User: The target is a bacterial DUF2087 domain-containing protein: MSKDVIRLTIPDVSDFAKHLRRAFAQAPGHVEMLNHVARAAGYRNFQHLRQQNPPSPEIDHKRIARAARYFDAQARWQSWPTKRGVRELCLWVIWARLPSRTYFSEREISAVIDEHCVFRDAAQIRRSLIEMGLLRRNRDGSDYQRVETAMDPHGAALMSLLAERQKAQENP
The starting binder is a nanobody: QVQLQESGGGLVQAGGSLRLSCAVSGITSKFNLQYWYRQAPGKQRELVAIILQDGSTHYADSAKGRFTISRDNTKNTVYLQMDNLKPEDTAVYYCNASYGFESYWGQGTQVTVSS

Predicted starting complex, target first:
């Protein structure tokens, strides 16, 4: 018989510790409670937990929602957003979907990009990815390669939202 | 649910050939992109080949001229024909398919090329 494994995500450890303190008649102070939470999670103390989990930028959910509207039910980018902040999130989604660690001719990378778009403007998309440092062109200009880097946190949040939206559509 | 299952791996002598298959179930429509990757012991997983929705293909330098990716849409199966195999081709071979915003991996099939 296997145990049920239930995952729990705690968005704010400090807030969690405050709420947890209310469950005890004689609770430890806030700092001491943070250390208890950290040790229960497998860290030496709260400072160790913080060092291993640097703060993430606050997520701008409105910008993510705006960017998500630019992707259709077939997971294709529908049109070029005028706001740069929205456009860059969409470009991160395209970047995430490019194969890594291989070289493409201009025609080949354009064909891959076109698979993910309703509109046909692979040239603008290639240029924008290069300007963002997400795609590089080799010295003779004939070969392209994806730049391997950590995904922008808002781009990652957009990918997660789109993936969950797709799952909901497939499992009504 | 989407599931990918590789088959066709095994032991082969250098210079030999193998044909890998990747059967996809749980999708009733089109894939965006389909790939073969491989991972040798102690190394990162690397791209071998891509087949796009329109049937066009792309190969990593290590595979060009020796490997051929193809697709049979009636069987929802992607193939990798590997010719003139070398010991350095020894790896676990994985298929991968993109469907919407999801990416799906098979469990892999072992290819071992003896000298």
């Amino acid at each position: 018989m296997s145990k049920d494994v239930i995952r729990l995500t705690i968005p704010d450890v400090s807030d969690f510790a405050k709420h947890l303190r209310r469950a005890f008649a004689q609770a430890p102070g806030h700092v001491e409670m943070l250390n208890h939470v950290a040790r229960a999670a497998g860290y030496r103390n709260f400072q160790h937990l913080r060092q291993q989990n640097p703060p993430s930028p606050e997520i701008d959910h409105k910008r993510i929602a705006r960017a998500a509207r630019y992707f259709d039910a077939q997971a294709r980018w529908q049109s070029w957003p005028t706001k740069r902040g929205v456009r860059e999130l969409c470009l991160w989604v395209i970047w995430a979907r490019l194969p890594s660690r291989t070289y493409f001719s201009e025609r080949e990378i354009s064909a891959v990009i076109d698979e993910h778009c309703v509109f046909r403007d692979a040239a603008q998309i290639r240029r924008s990815l290069i300007e963002m440092g997400l795609l590089r062109r080799n010295r003779d200009g004939s070969d392209y390669q994806r730049v391997e880097t950590a995904m922008d946190p808002h781009g990652a949040a957009l990918m997660s939202l789109l993936a969950e939206r797709q799952k909901a559509q497939e499992n009504p | 649910q989407v599931q990918l299952q590789e088959s066709g791996g095994g032991l082969v002598q250098a210079g030999g050939s193998l044909r890998l298959s990747c059967a996809v179930s749980g999708i009733t429509s089109k894939f965006n992109l389909q790939y073969w990757y491989r991972q040798a012991p102690g190394k990162q997983r690397e791209l071998v080949a891509i087949i796009l929705q329109d049937g066009s293909t792309h190969y990593a330098d290590s595979a060009k001229g020796r490997f051929t990716i193809s697709r049979d849409n009636t069987k929802n199966t992607v193939y990798l024909q590997m010719d003139n195999l070398k010991p350095e081709d020894t790896a676990v071979y994985y298929c991968n398919a993109s469907y919407g915003f999801e990416s799906y991996w098979g469990q892999g099939t072992q290819v071992t090329v003896s000298s």
Where do they meet?

Reply: Binder CDR3 sits against target V93, R97, L162 and Q166. CDR1 and CDR2 cover the target loop from P99 to F104 and the helical stretch from E108 to H116. Numbering is sequential along each chain, not an antibody scheme. All structures and binding outcomes here are computed, and none is measured.

User: What does Q53I+H58L+Y99G do?

Reply: In CDR2, Q53 grazes target E115, while H58 hydrogen-bonds to target T102, E108 and the Y103 backbone. In CDR3, the Y99 backbone bonds to target Q166. Predicted affinity falls sharply, and no reliable pose emerges. Leucine cannot make histidine's side-chain hydrogen bonds, though any of the mutations could contribute.

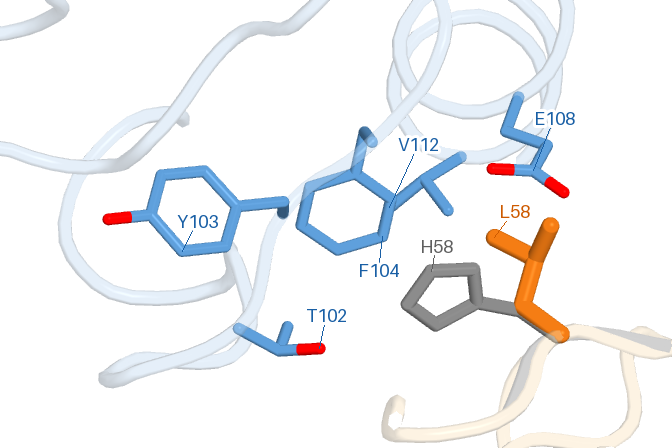
H58L is laid onto the parent's pose near target T102, Y103, F104 and E108, with the old side chain gray, the new one orange and target residues blue. These views use one predicted model apiece and draw its polar contacts as dashes; only those that persist from model to model count as bonds in the text.

User: What about L33I+Y35Q?

Reply: Both are in CDR1, where L33 rests on target H116 and Y35 on target P99. The variant scores far below the parent and cannot be placed with confidence. Aromatic rings stack well on proline, so losing the tyrosine is a plausible cause.

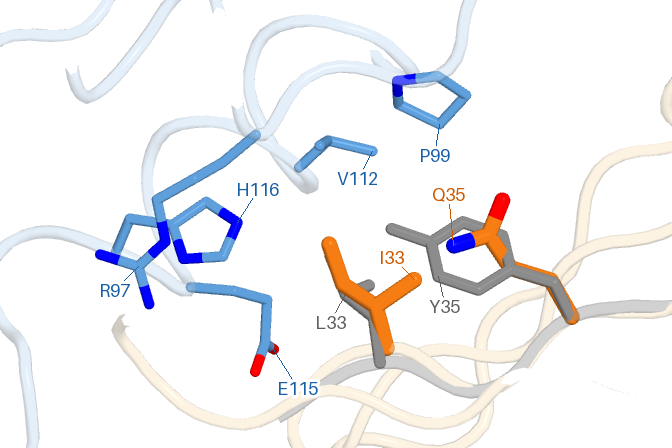
L33I+Y35Q is overlaid on the parent's pose beside target P99, E115 and H116.

User: And Y35F alone?

Reply: This keeps the ring that meets target P99 and removes only its hydroxyl. The design is predicted to bind much worse, with no dependable pose. The hydroxyl seems to matter, but the contacts don't explain why, since it shows no hydrogen bond to the target.

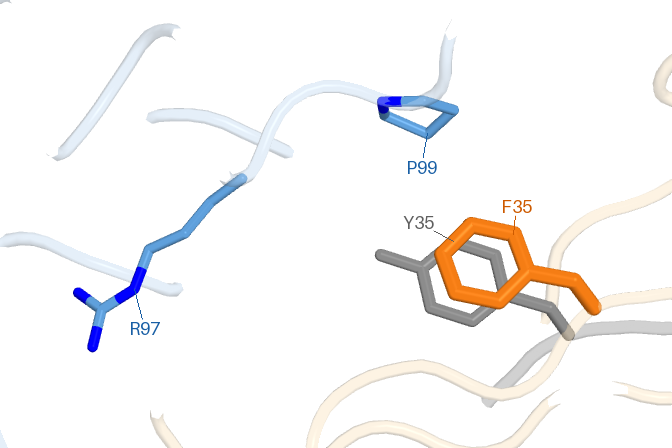
Y35F is shown with target R97 and P99.

User: How does H58T fare?

Reply: Besides its hydrogen bonds, binder H58 lies against target F104 and E108. With threonine, the nanobody is far less likely to bind, by the model, and its placement is uncertain. Threonine is polar but probably too short to bridge the target's loop and helix.

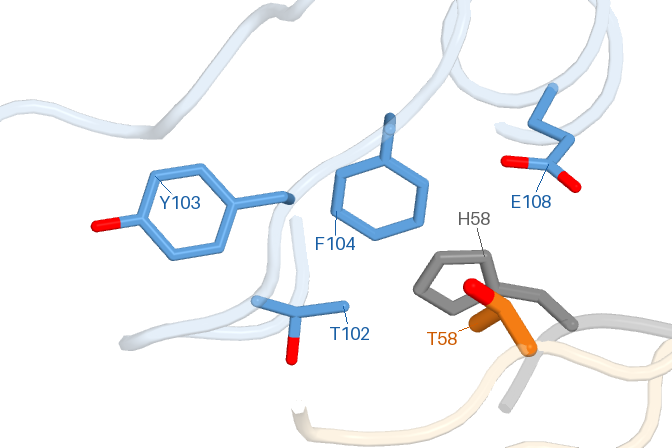
H58T appears beside target T102, Y103, F104 and E108.

User: What happens with Y99N?

Reply: Binder Y99 reaches target Q166 through its backbone. Predicted affinity falls. N99 holds no lasting contact, and binder H58 loses its bond to the target Y103 backbone. Binder F101 trades target V93 for A163 and Q166. The tyrosine side chain may therefore help position CDR3.

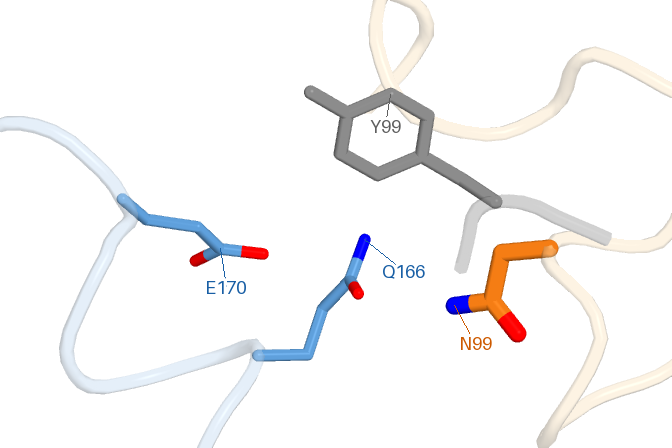
Y99N is drawn with target Q166 and E170.

User: And Y35K+L52I?

Reply: Binder Y35 covers target P99, and L52 in CDR2 touches target A111, V112 and E115. The pair is expected to reduce affinity greatly, and it yields no trustworthy pose. Lysine lacks the flat face that suits proline, though isoleucine's different branching could also hurt.

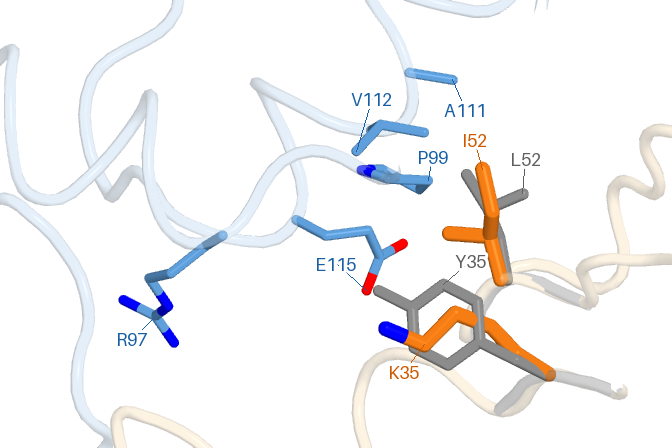
Y35K+L52I is laid onto the parent's pose near target P99, A111, V112 and E115.

User: What does L33I+Q53R give?

Reply: Binder L33 leans on target H116, and Q53 only brushes target E115. Predicted affinity rises, and this becomes the parent. I33 now packs against target E115, while R53 forms a salt bridge with it, despite the nearby positive charge of target R76. Charge pairing is a likely contributor, but neither mutation is tested alone.

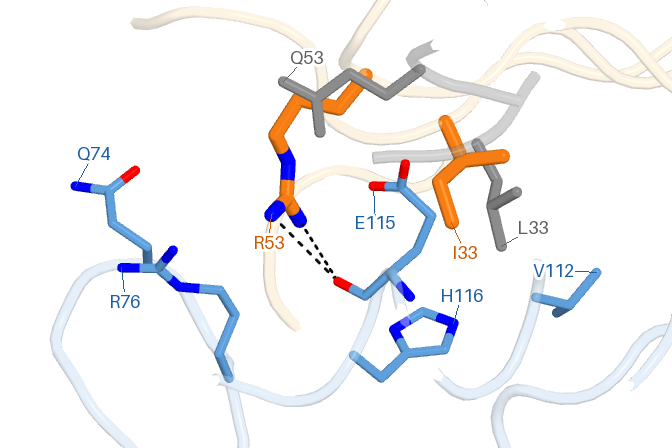
L33I+Q53R is shown with target R76, E115 and H116.

User: How about S29D+D54Y+F101Y?

Reply: S29 in CDR1 has no regular contact, and D54 in CDR2 sits near the like-charged target E115. F101 in CDR3 nestles among target F71, A75, V93, R97, L162 and A163. The variant scores far below the parent, without a reliable pose. A hydroxyl in that largely nonpolar pocket may be costly, though this step cannot separate the mutations.

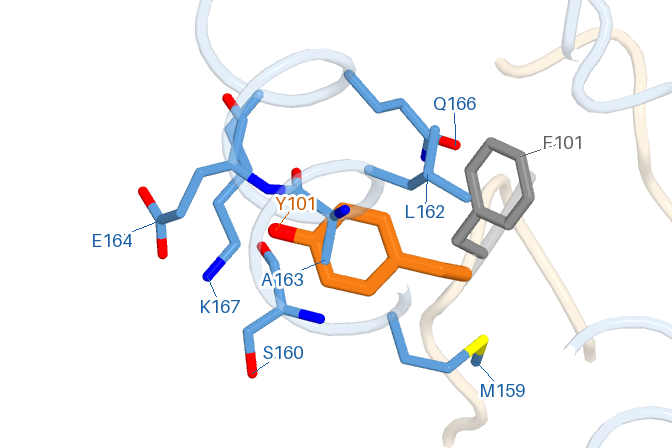
F101Y is overlaid on the parent's pose near target M159, L162, A163 and Q166.

User: And F101Y by itself?

Reply: Only the ring in that pocket changes. The design is predicted to bind far worse. Y101 still occupies the pocket and hydrogen-bonds to the target A75 backbone, but loses the backbone bond to target Q166 and the contact with A163. The new bond probably fails to repay the cost of burying a polar group.

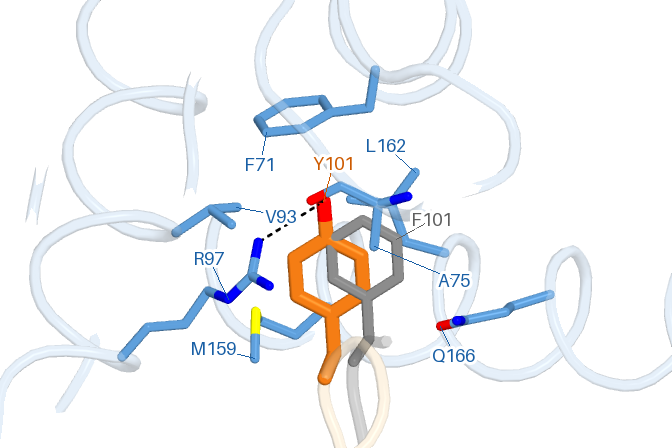
F101Y is drawn among target F71, A75, V93, R97 and L162.

User: What comes of L52I+R53K+G100A?

Reply: Binder L52 touches target A111 and E115, R53 pairs with that E115, and the G100 backbone in CDR3 bonds to target R97. Predicted affinity falls steeply, leaving no convincing pose. These conservative swaps alter branching, reach and backbone freedom, and any of those could be responsible.

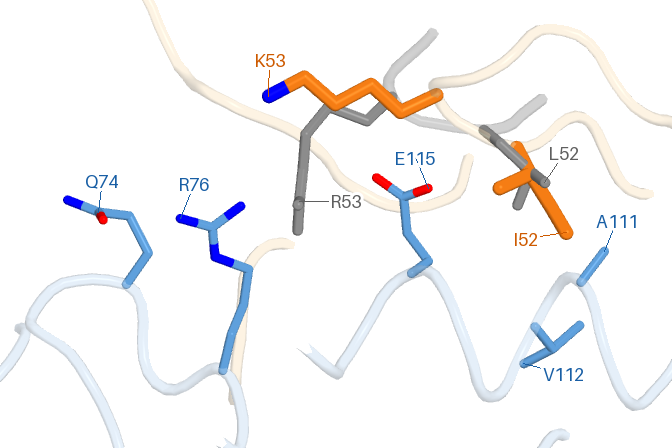
L52I+R53K appears with target R76, A111, V112 and E115.

User: What about I50L+L52M?

Reply: In CDR2, I50 skims target P99, F104 and V112, while L52 meets target A111 and E115. The variant scores about level with the parent, which stays. L50 settles against target F104, and M52 reaches A111, V112 and E115. This patch seems to accept other hydrophobic shapes without rewarding them.

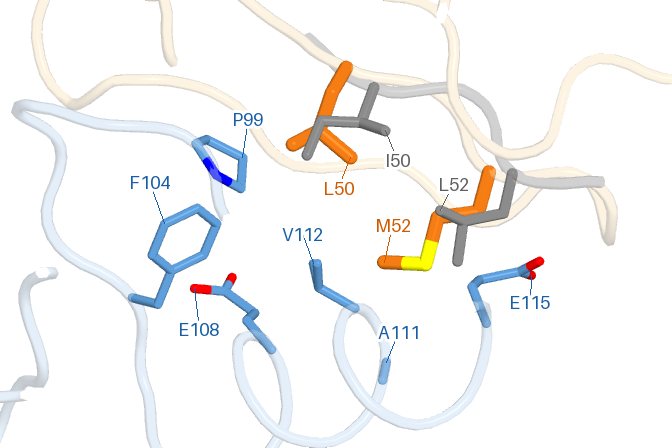
I50L+L52M is shown beside target F104, A111, V112 and E115.

User: What does S103F do?

Reply: Binder S103, in CDR3, has no stable contact with the target. Predicted affinity rises greatly, making this the parent. F103 lies across target R97, L98 and P99, and the pose shifts. Binder Y37, in the framework, gains a hydrogen bond to target T102, while binder Y99 lets go of target Q166 and binder F101 of target F71. The ring probably buries surface that serine is too small to cover.

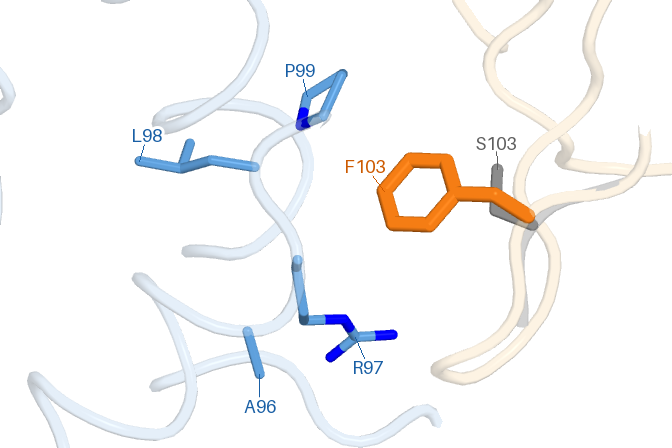
S103F is shown with target R97, L98 and P99, the old binder laid onto the new pose.

User: And Y35T+R53Q+Y59R?

Reply: Binder Y35 sits on target P99, R53 holds target E115 by both side chain and backbone, and Y59 in CDR2 grazes target E108. The variant is much less likely to bind, by the model, and has no settled pose. Removing both the Y35 ring and the salt bridge plausibly explains this, though their shares are unknown.

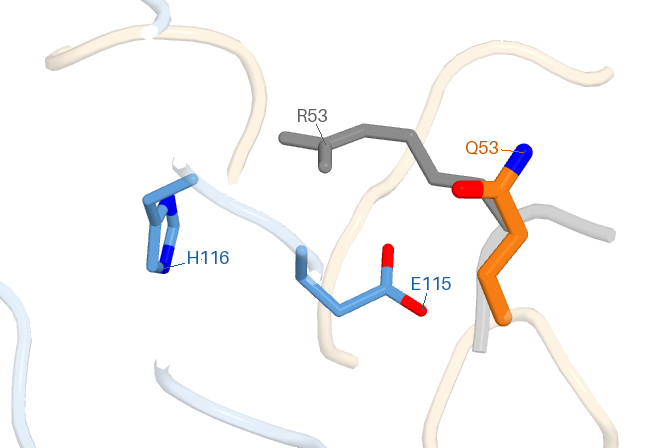
R53Q is drawn with target E115 and H116.

User: How does Q34M+S98N fare?

Reply: Neither Q34 in CDR1 nor S98 in CDR3 keeps in touch with the target. The pair is expected to reduce affinity. M34 stays out of contact, N98 brushes target R97 and H116, and binder R53 loses its bond to the target E115 backbone. The effect may be indirect, through loop shape.

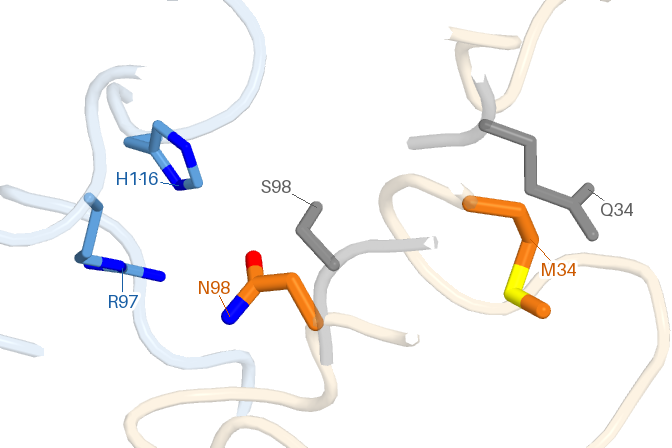
Q34M+S98N appears with target R97 and H116.

User: What about Y59R+G100A+F103L?

Reply: Binder Y59 lightly touches target E108, G100 bonds to target R97, and F103 spans target R97 through P99. The design scores far below the parent. R59 remains marginal, A100 exchanges the backbone bond for contact with target K167, and L103 retains only target P99. Binder L47 also leaves target T102. Reduced coverage and a stiffer CDR3 could both contribute.

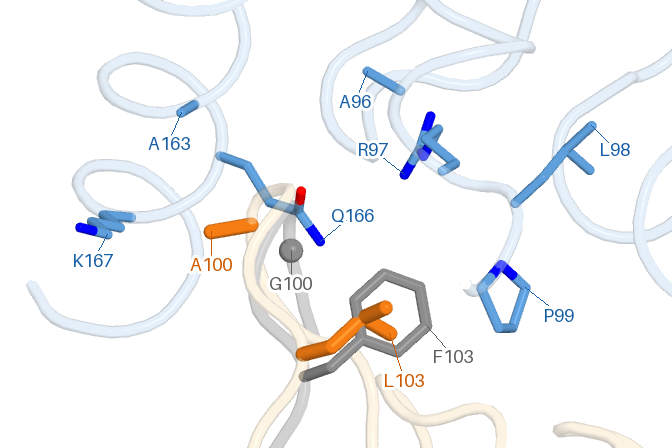
G100A+F103L is shown near target R97, L98, P99 and K167.

User: What does T28L+D54S+S98N give?

Reply: T28 in CDR1 and S98 in CDR3 lack steady contacts, and binder D54 lies close to the acidic target E115. The variant is predicted to bind better and becomes the parent. L28 and S54 make no lasting contact, and N98 just reaches target H116. Binder N32 gains target H116 and binder I33 gains target V112, while binder L52 and R53 loosen from target E115. Relief of charge repulsion is a reasonable guess, but D54S is not isolated. S98N now appears in both a loss and a gain, so its role is unclear.

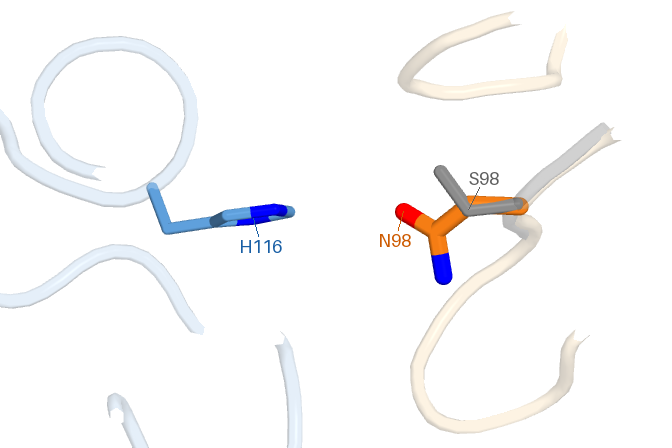
S98N is drawn beside target H116.

User: And R53H?

Reply: In this parent, binder R53 only skims target E115. Predicted affinity is essentially unchanged, so the parent stays. H53 touches that glutamate just as lightly, which suggests that arginine matters little once the salt bridge is gone.

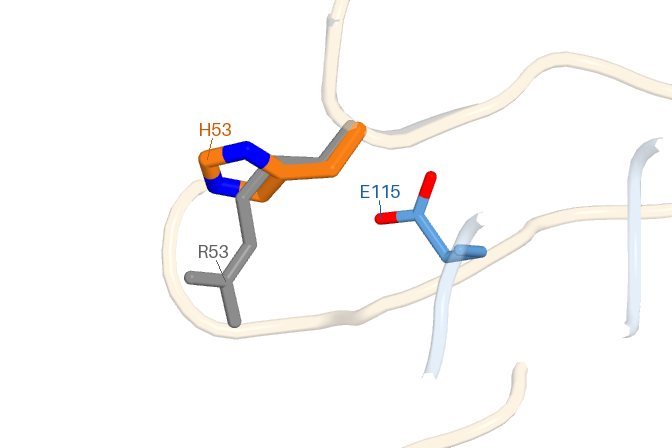
R53H is shown with target E115.

User: Which design is best overall?

Reply: The one carrying T28L+L33I+Q53R+D54S+S98N+S103F scores far above the start and has a confidently modelled interface. Its sequence is: QVQLQESGGGLVQAGGSLRLSCAVSGILSKFNIQYWYRQAPGKQRELVAIILRSGSTHYADSAKGRFTISRDNTKNTVYLQMDNLKPEDTAVYYCNANYGFEFYWGQGTQVTVSS

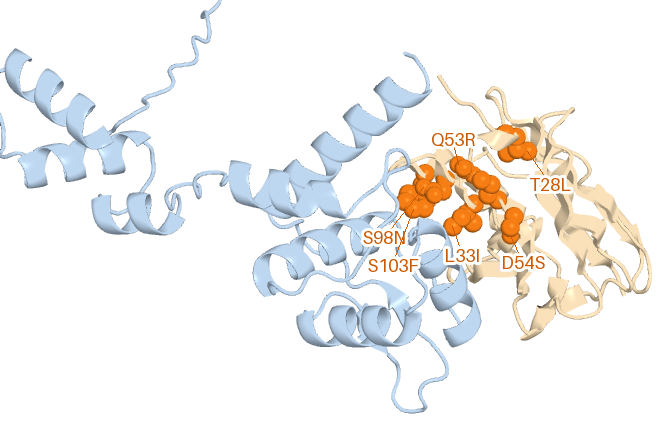
The whole complex shows the target in pale blue and the binder in pale orange, with side chains that differ from the start as orange spheres.

User: What does this target want from a binder?

Reply: The predictions favor phenylalanines in CDR3. Binder F101 fills the pocket lined by target A75, V93, R97, M159, L162 and A163, and binder F103 covers target R97 through P99. They also favor keeping binder Y35 on target P99, Y99, which ends up bonding to target E170, and H58, which ends up against target R107 and A111. Framework Y37 and L47 support the interface at target T102, and glycine looks safest at binder position 100.

Along the target helix, hydrophobic side chains suit binder positions 33, 50 and 52. Near target E115, a neutral residue at binder position 54 appears preferable to an acid, though that evidence comes from combined mutations, and position 53 finally accepts arginine or histidine. The predictions argue against adding a hydroxyl to binder F101, removing one from Y35, or shrinking H58 or Y99 to a small polar residue.